Biochemist: What is the target, and where does the binder sit?

Structural biologist: It is a bacterial RNA-directed DNA polymerase, possibly just one domain. An 87-residue helical minibinder lies against a group of its helices, beside some strands and loops. Every structure here, and every verdict on binding, is computed rather than measured.

Biochemist: These are the starting sequences.

Target: MVIMQQPPEITVAYLFTEHLAKSPRLMEMILERGNMFKALARVRGNKGAPGIDKMTLEQLPGYLKRHWPKIREDLLNGRYKPSPVRRKEIPKPGGGVRLLGIPTVLDRLIQQAIGQVLQEIWDPDQRHI

Binder: DLRELLAVSLAYELWQPEADPPDDSREVREAMSREIARAYDDAGGDVEAFIAAVERIVEKYRDKLSKRRQRKLRRLLRRARRRLARR

In silico complex, binder last:
């Protein structure tokens, strides 16, 4: 008897997307224009390599101009699916390799926007630690 | 709604890949996500029961999670308990 396992990224993303779709007030806070601009500035300031779609941080604002209405709609309706990460091998001390997962810049933007809201909700007086 | 906020926050944390060498596997994060989803359904509207179930899940996997992720999950659970105590 063989039990088929779903890919781990899909299962974790499904749990997250399903609960976000049940939380319209939370999603409204995430997608608020000021929050999205703050998230974009933070992601661009952190820099970093592109993910599997090869989109650079320089290209991200233009991409958002063209596609944000659809991206927003997908988020609100629980249809957003993060892209697979790009795998990069990094040598371990003592031999072997580690696999590093590099998300797309769009997924990093969305992750940043969500994290900002969750941090604000859980810790409204927090100075950034 | 504390229960939903906690569920989203736990899922968000388990969705995050580790930036430097991961001490936990993607398989462990998936298993925990499934167990947390089941705990959410089983608790119904009972927020304390949901928190307690998640605390048991984090303890069950403590030796398979990175120290950083354990600290984040336990902090989140402490914050959830503080909110619950305030009514």
């Amino acid at each position: 008897m063989v039990i088929m396992q779903q890919p781990p990224e899909i299962t974790v993303a499904y749990l997250f997307t399903e609960h976000l779709a049940k939380s319209p007030r939370l999603m409204e806070m995430i997608l608020e224009r000021g929050n999205m601009f703050k998230a974009l500035a933070r992601v661009r300031g952190n820099k970093g390599a592109p993910g599997i779609d090869k989109m650079t941080l320089e290209q991200l604002p233009g991409y958002l101009k063209r596609h944000w209405p659809k991206i927003r709609e997908d988020l609100l309706n629980g249809r957003y699916k993060p892209s697979p990460v790009r795998r990069k091998e990094i040598p371990k001390p003592g031999g072997g390799v580690r696999l590093l997962g590099i998300p797309t810049v769009l997924d990093r933007l969305i992750q940043q926007a969500i994290g900002q809201v969750l941090q604000e909700i859980w810790d409204p007086d927090q100075r950034h630690i | 709604d504390l229960r939903e906020l906690l569920a989203v926050s736990l899922a968000y944390e388990l969705w995050q890949p580790e930036a430097d060498p991961p001490d936990d596997s993607r398989e462990v994060r998936e298993a925990m996500s499934r167990e947390i989803a089941r705990a959410y359904d089983d608790a119904g509207g009972d927020v304390e029961a949901f928190i307690a179930a998640v605390e048991r899940i984090v303890e069950k996997y403590r030796d398979k999670l990175s120290k950083r992720r354990q600290r984040k999950l336990r902090r989140l659970l402490r914050r959830a308990r503080r909110r619950l105590a305030r009514r």

Each mutant builds on the best design so far, the incumbent. What does A80I/R83Q do?

Structural biologist: It is predicted to weaken binding. Both positions are in the binder's fourth helix, against target Trp122. Ile80 keeps that contact, but Gln83 only grazes the ring and loses the arginine's hydrogen bond to the backbone of target Ile121. The shorter reach may be responsible, though the changes come together.

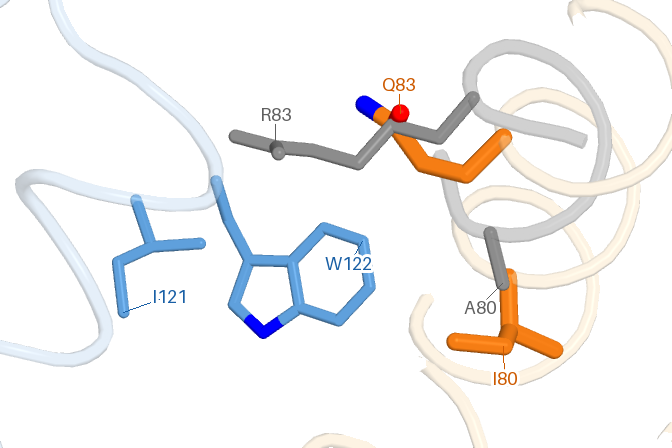
A80I/R83Q near target Ile121 and Trp122, with old side chains gray, new ones orange and target residues blue. Here and below, any dashes link polar atoms that lie close in one sampled model; some don't hold up in repeat predictions, and the text doesn't count them.

Biochemist: And A7V/V8P, in the first helix?

Structural biologist: This mutant is expected to reduce affinity. Val7 adds target Leu15 to its contact with His19, while Pro8 loses the valine's contact with target Phe16. Proline also lacks the amide hydrogen a helix needs, which could outweigh any extra packing.

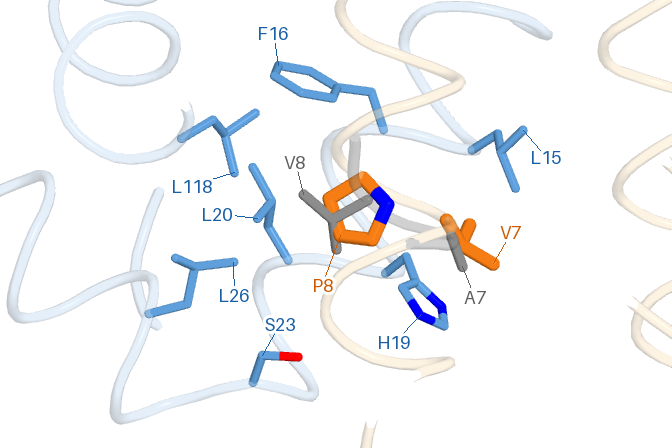
A7V/V8P with target Leu15, Phe16, His19, Leu20 and Leu26.

Biochemist: What about R34N, in the second helix?

Structural biologist: Predicted binding is essentially unchanged, so the starting design stays. Arg34 only brushes target Thr11, and Asn34 has no lasting contact, so there seems little to lose.

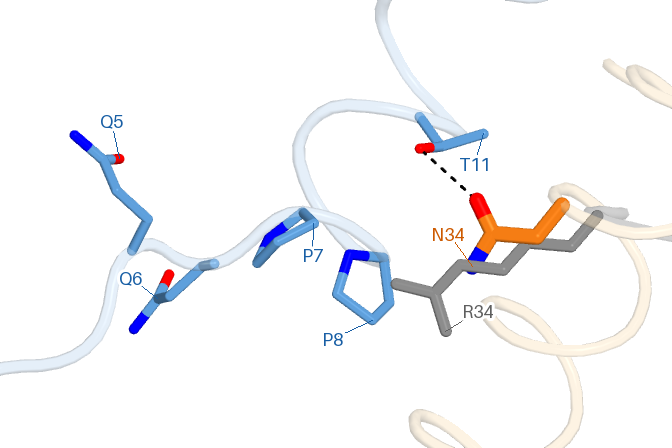
R34N near target Pro8 and Thr11.

Biochemist: How does W15S/E30S fare?

Structural biologist: It is expected to leave affinity about the same. Trp15, in the first helix, rests against target Phe16, Pro82 and Gln111, and Glu30, in the second, hydrogen-bonds to target Thr11. The serines hardly reach the target. A new hydrogen bond from binder Gln16 to Gln111 may compensate, but the contacts don't fully explain this tolerance.

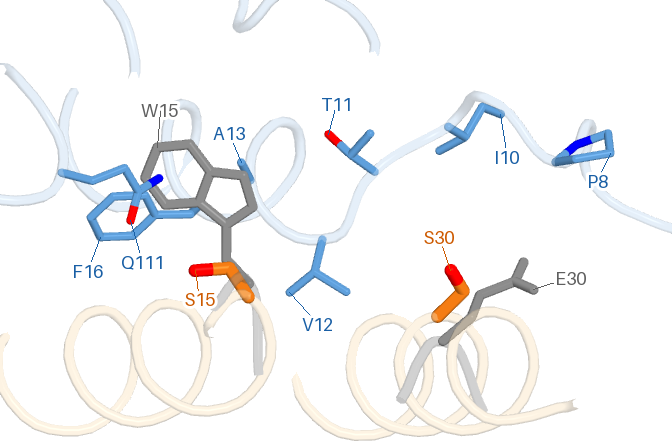
W15S/E30S with target Thr11, Val12, Phe16 and Gln111.

Biochemist: What happens with S9L/P22V?

Structural biologist: Binding is predicted to weaken sharply. Ser9, in the first helix, nestles against target Trp122 and hydrogen-bonds to it, while Pro22, in a loop, skims target Arg98. The mutant cannot be placed reliably on the target, so its contacts are unknown. Leucine might crowd the tryptophan, or valine might loosen the loop.

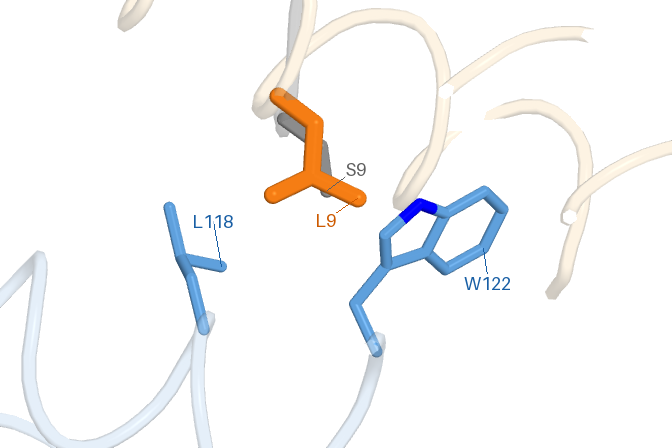
S9L beside target Leu118 and Trp122.

Biochemist: And E18V, in the loop after the first helix?

Structural biologist: No real shift in affinity is expected. Glu18 grazes target Leu100, and Val18 grazes Leu99 instead. Neither side chain appears to contribute much.

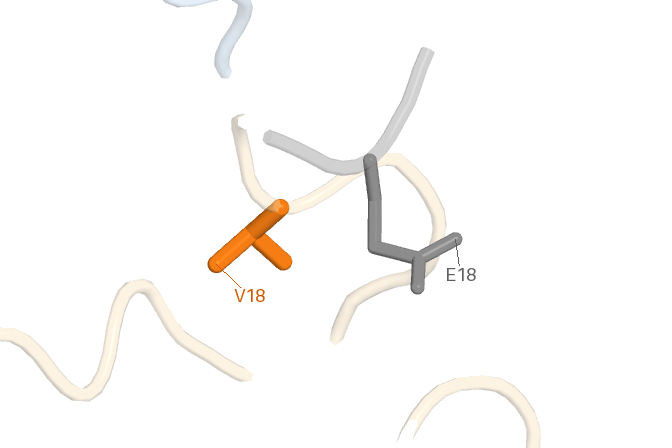
E18V, with no target residue close enough to be drawn.

Biochemist: What does S9M/Y40F do?

Structural biologist: It is expected to reduce affinity greatly. Met9 touches target Leu118 and Trp122 but lacks the serine's hydrogen bond. In the second helix, Phe40 loses the tyrosine's contact with target His19. Both mutants with a larger, nonpolar residue at position 9 fare badly, suggesting a need for something small and polar, although each carries another change.

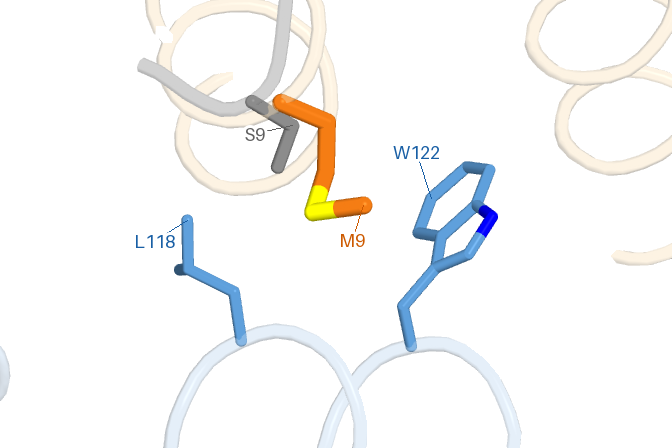
S9M beside target Leu118 and Trp122.

Biochemist: How about A7K/A37V?

Structural biologist: This pair is predicted to strengthen binding, and the mutant becomes the incumbent. Lys7 keeps the alanine's contact with target His19 and adds a hydrogen bond. In the second helix, Ala37 hardly reaches target Leu15, whereas Val37 leans on His19. Binder Val8 and Tyr40 give up that histidine, while the binder's loop gains contacts with target Val85 and Arg98. A better fit around His19 may explain the gain, but neither change can be credited alone.

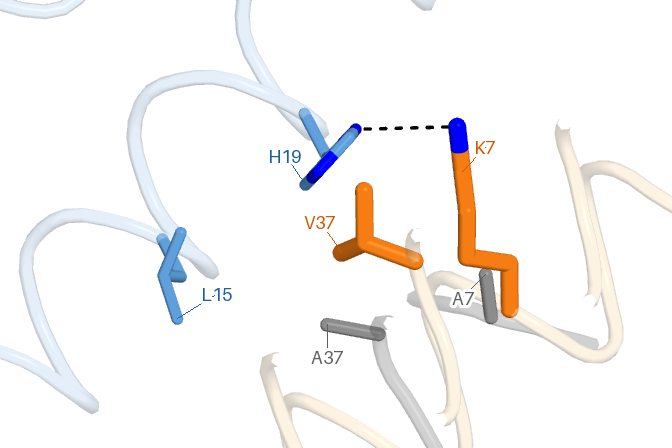
A7K/A37V with target Leu15 and His19.

Biochemist: What does R26Q do on that background?

Structural biologist: Affinity is expected to fall. In the incumbent, Arg26 of the second helix forms a salt bridge with target Glu9. Neutral Gln26 merely brushes target Thr11, and binder Ala19 and Asp20 lose their contacts with target Arg98. The cost may lie as much in that loop as in the lost charge.

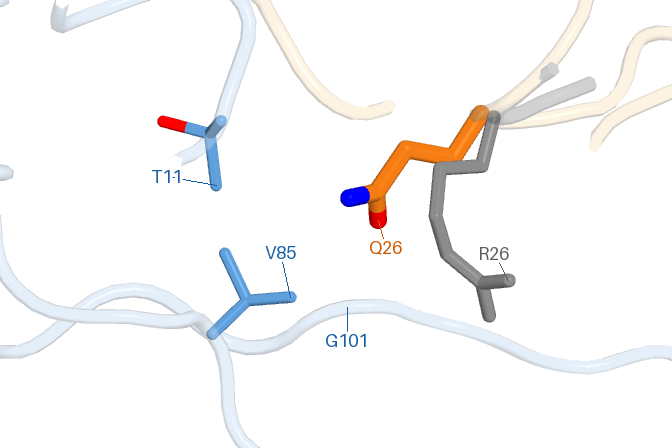
R26Q near target Thr11, Val85 and Gly101, with the old binder laid onto the new pose.

Biochemist: And R83E?

Structural biologist: The prediction is weaker binding. Glu83 keeps neither the arginine's packing against target Trp122 nor its hydrogen bond to the Ile121 backbone. A carboxylate cannot donate to a backbone carbonyl. Together with the earlier glutamine mutant, this suggests the position needs a long hydrogen-bond donor.

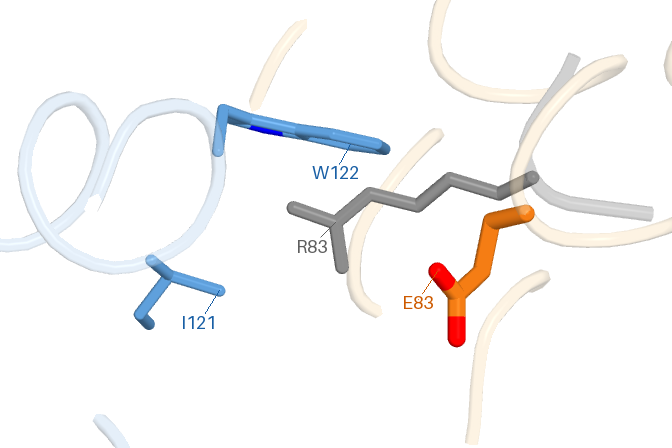
R83E beside target Ile121 and Trp122.

Biochemist: What about L2Y, at the start of the first helix?

Structural biologist: It is expected to reduce affinity. Tyr2 lies against target Trp122 as the leucine does, and binder Leu6 and Ala80 join in. Farther off, the salt bridge from binder Arg26 to target Glu9 disappears. The local contacts don't explain the decline.

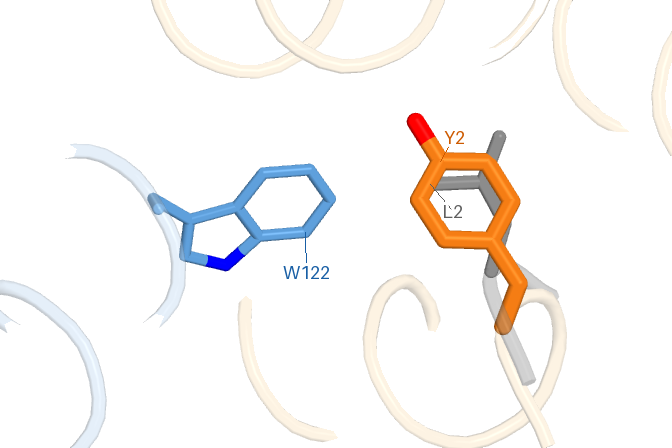
L2Y beside target Trp122.

Biochemist: How does L5G fare?

Structural biologist: A severe weakening of binding is predicted. Leu5, in the first helix, covers target Ile121 and Trp122, whereas Gly5 scarcely touches the tryptophan. Binder Leu6 and Ala80 gain contact with the ring, apparently without making up for it. Glycine probably leaves a hydrophobic gap and may destabilize the helix too.

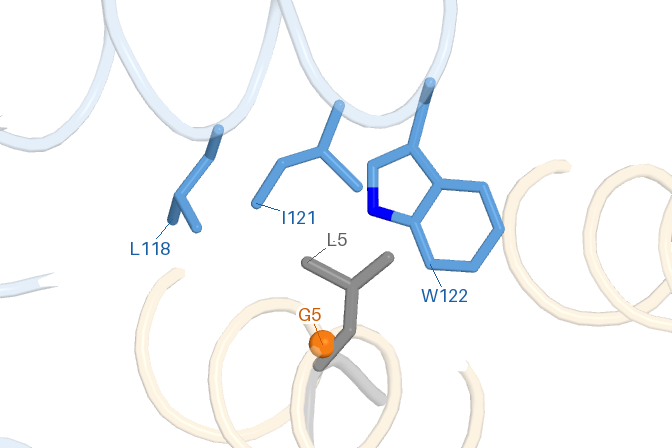
L5G with target Leu118, Ile121 and Trp122.

Biochemist: And D20S, in the loop?

Structural biologist: That change is predicted to weaken binding. In the incumbent, Asp20 forms a salt bridge with target Arg98 and hydrogen-bonds to the backbone of Leu99, partly through its own backbone. Ser20 holds none of these. The negative charge probably helps pin the loop against this target strand.

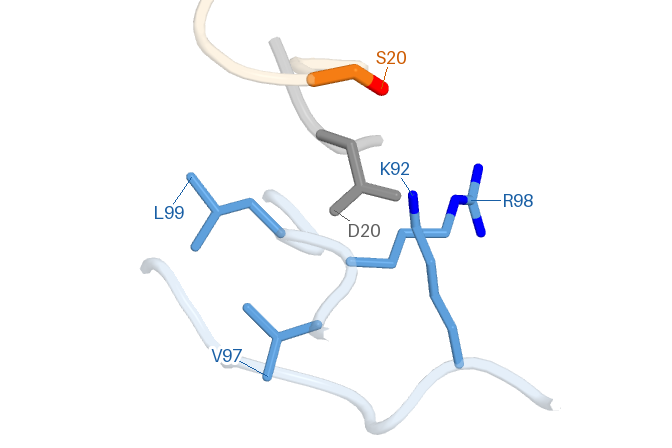
D20S with target Lys92, Val97, Arg98 and Leu99.

Biochemist: What comes of L6I, in the first helix?

Structural biologist: Affinity is expected to hold steady, and the incumbent stays. Ile6 sits against target Trp122, which Leu6 only grazes, but binder Arg26 loses its salt bridge to target Glu9. These may offset each other, or neither may matter much.

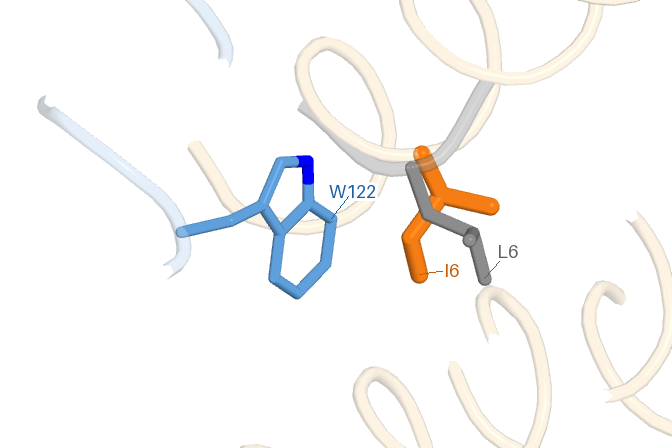
L6I beside target Trp122.

Biochemist: And A11L, in the same helix?

Structural biologist: It is expected to enhance affinity, making this mutant the incumbent. Ala11 touches only target Phe16, while Leu11 spans Phe16 and His19. Binder Arg34 also picks up target Ile10. The gain belongs to this single change, probably because the larger hydrophobic side chain fills space beside the two rings.

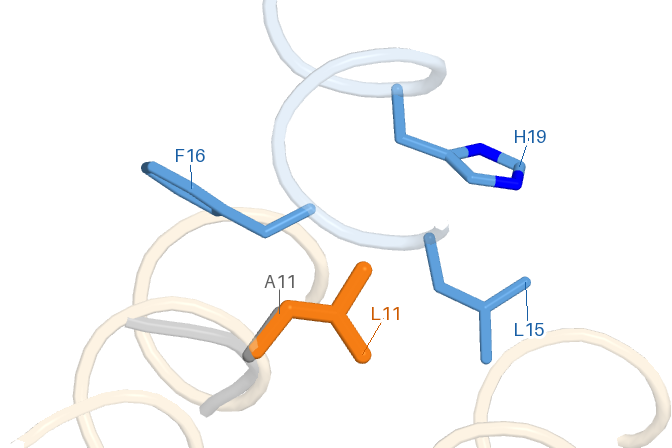
A11L with target Leu15, Phe16 and His19.

Biochemist: What does V37H/R79N do?

Structural biologist: It is predicted to weaken binding drastically. His37 still meets target His19. In the fourth helix, Asn79 still meets target Trp122, but loses the arginine's salt bridge to Asp123. The binder shifts, and its Trp15 leaves target Ala13, Phe16 and Pro82. Either the bulkier histidine or the missing charge could be responsible.

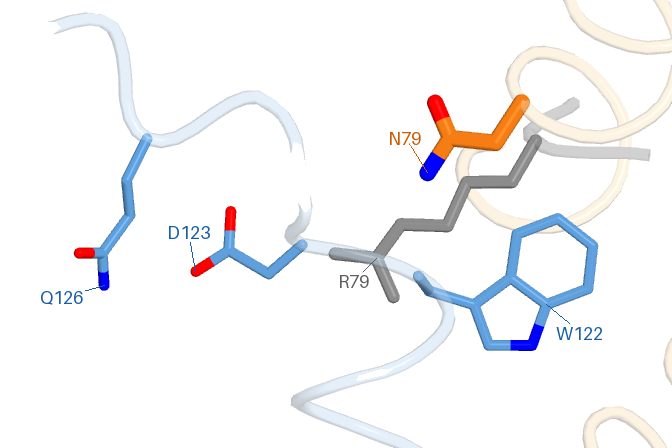
R79N with target Trp122, Asp123 and Gln126.

Biochemist: Which design comes out best overall?

Structural biologist: The one carrying A7K/A11L/A37V. It is expected to bind far more strongly than the starting design, and its interface is modelled with confidence.

Final binder: DLRELLKVSLLYELWQPEADPPDDSREVREAMSREIVRAYDDAGGDVEAFIAAVERIVEKYRDKLSKRRQRKLRRLLRRARRRLARR

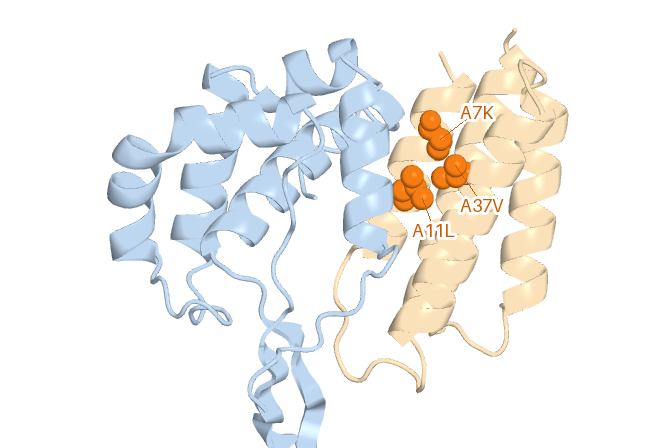
The final complex, with the target pale blue, the binder pale orange and side chains that differ from the start as orange spheres.

Biochemist: So what does this target want from a binder?

Structural biologist: The predictions favor close packing around two patches. At target Ile121 and Trp122, they favor hydrophobic Leu5, leucine over tyrosine at position 2, and long, donating Arg83. Small, polar Ser9 and positive Arg79, paired with target Asp123, also look worth keeping, though neither is changed alone.

At target Phe16 and His19, they favor leucine at binder position 11, with hydrogen-bonding Lys7 and compact Val37 as a pair. Between the patches, binder Tyr12 lies against target Phe16, Gln111, Ile114, Gly115 and Leu118, but its importance is untested. At the edges, they favor acidic Asp20 facing target Arg98, and arginine over glutamine at position 26.

Binder positions 6, 15, 18, 30 and 34 tolerate the replacements tried. The predictions argue against glycine at 5, acid at 83 and losing the charge at 20 and, less certainly, against proline in the first helix and bulk at 9.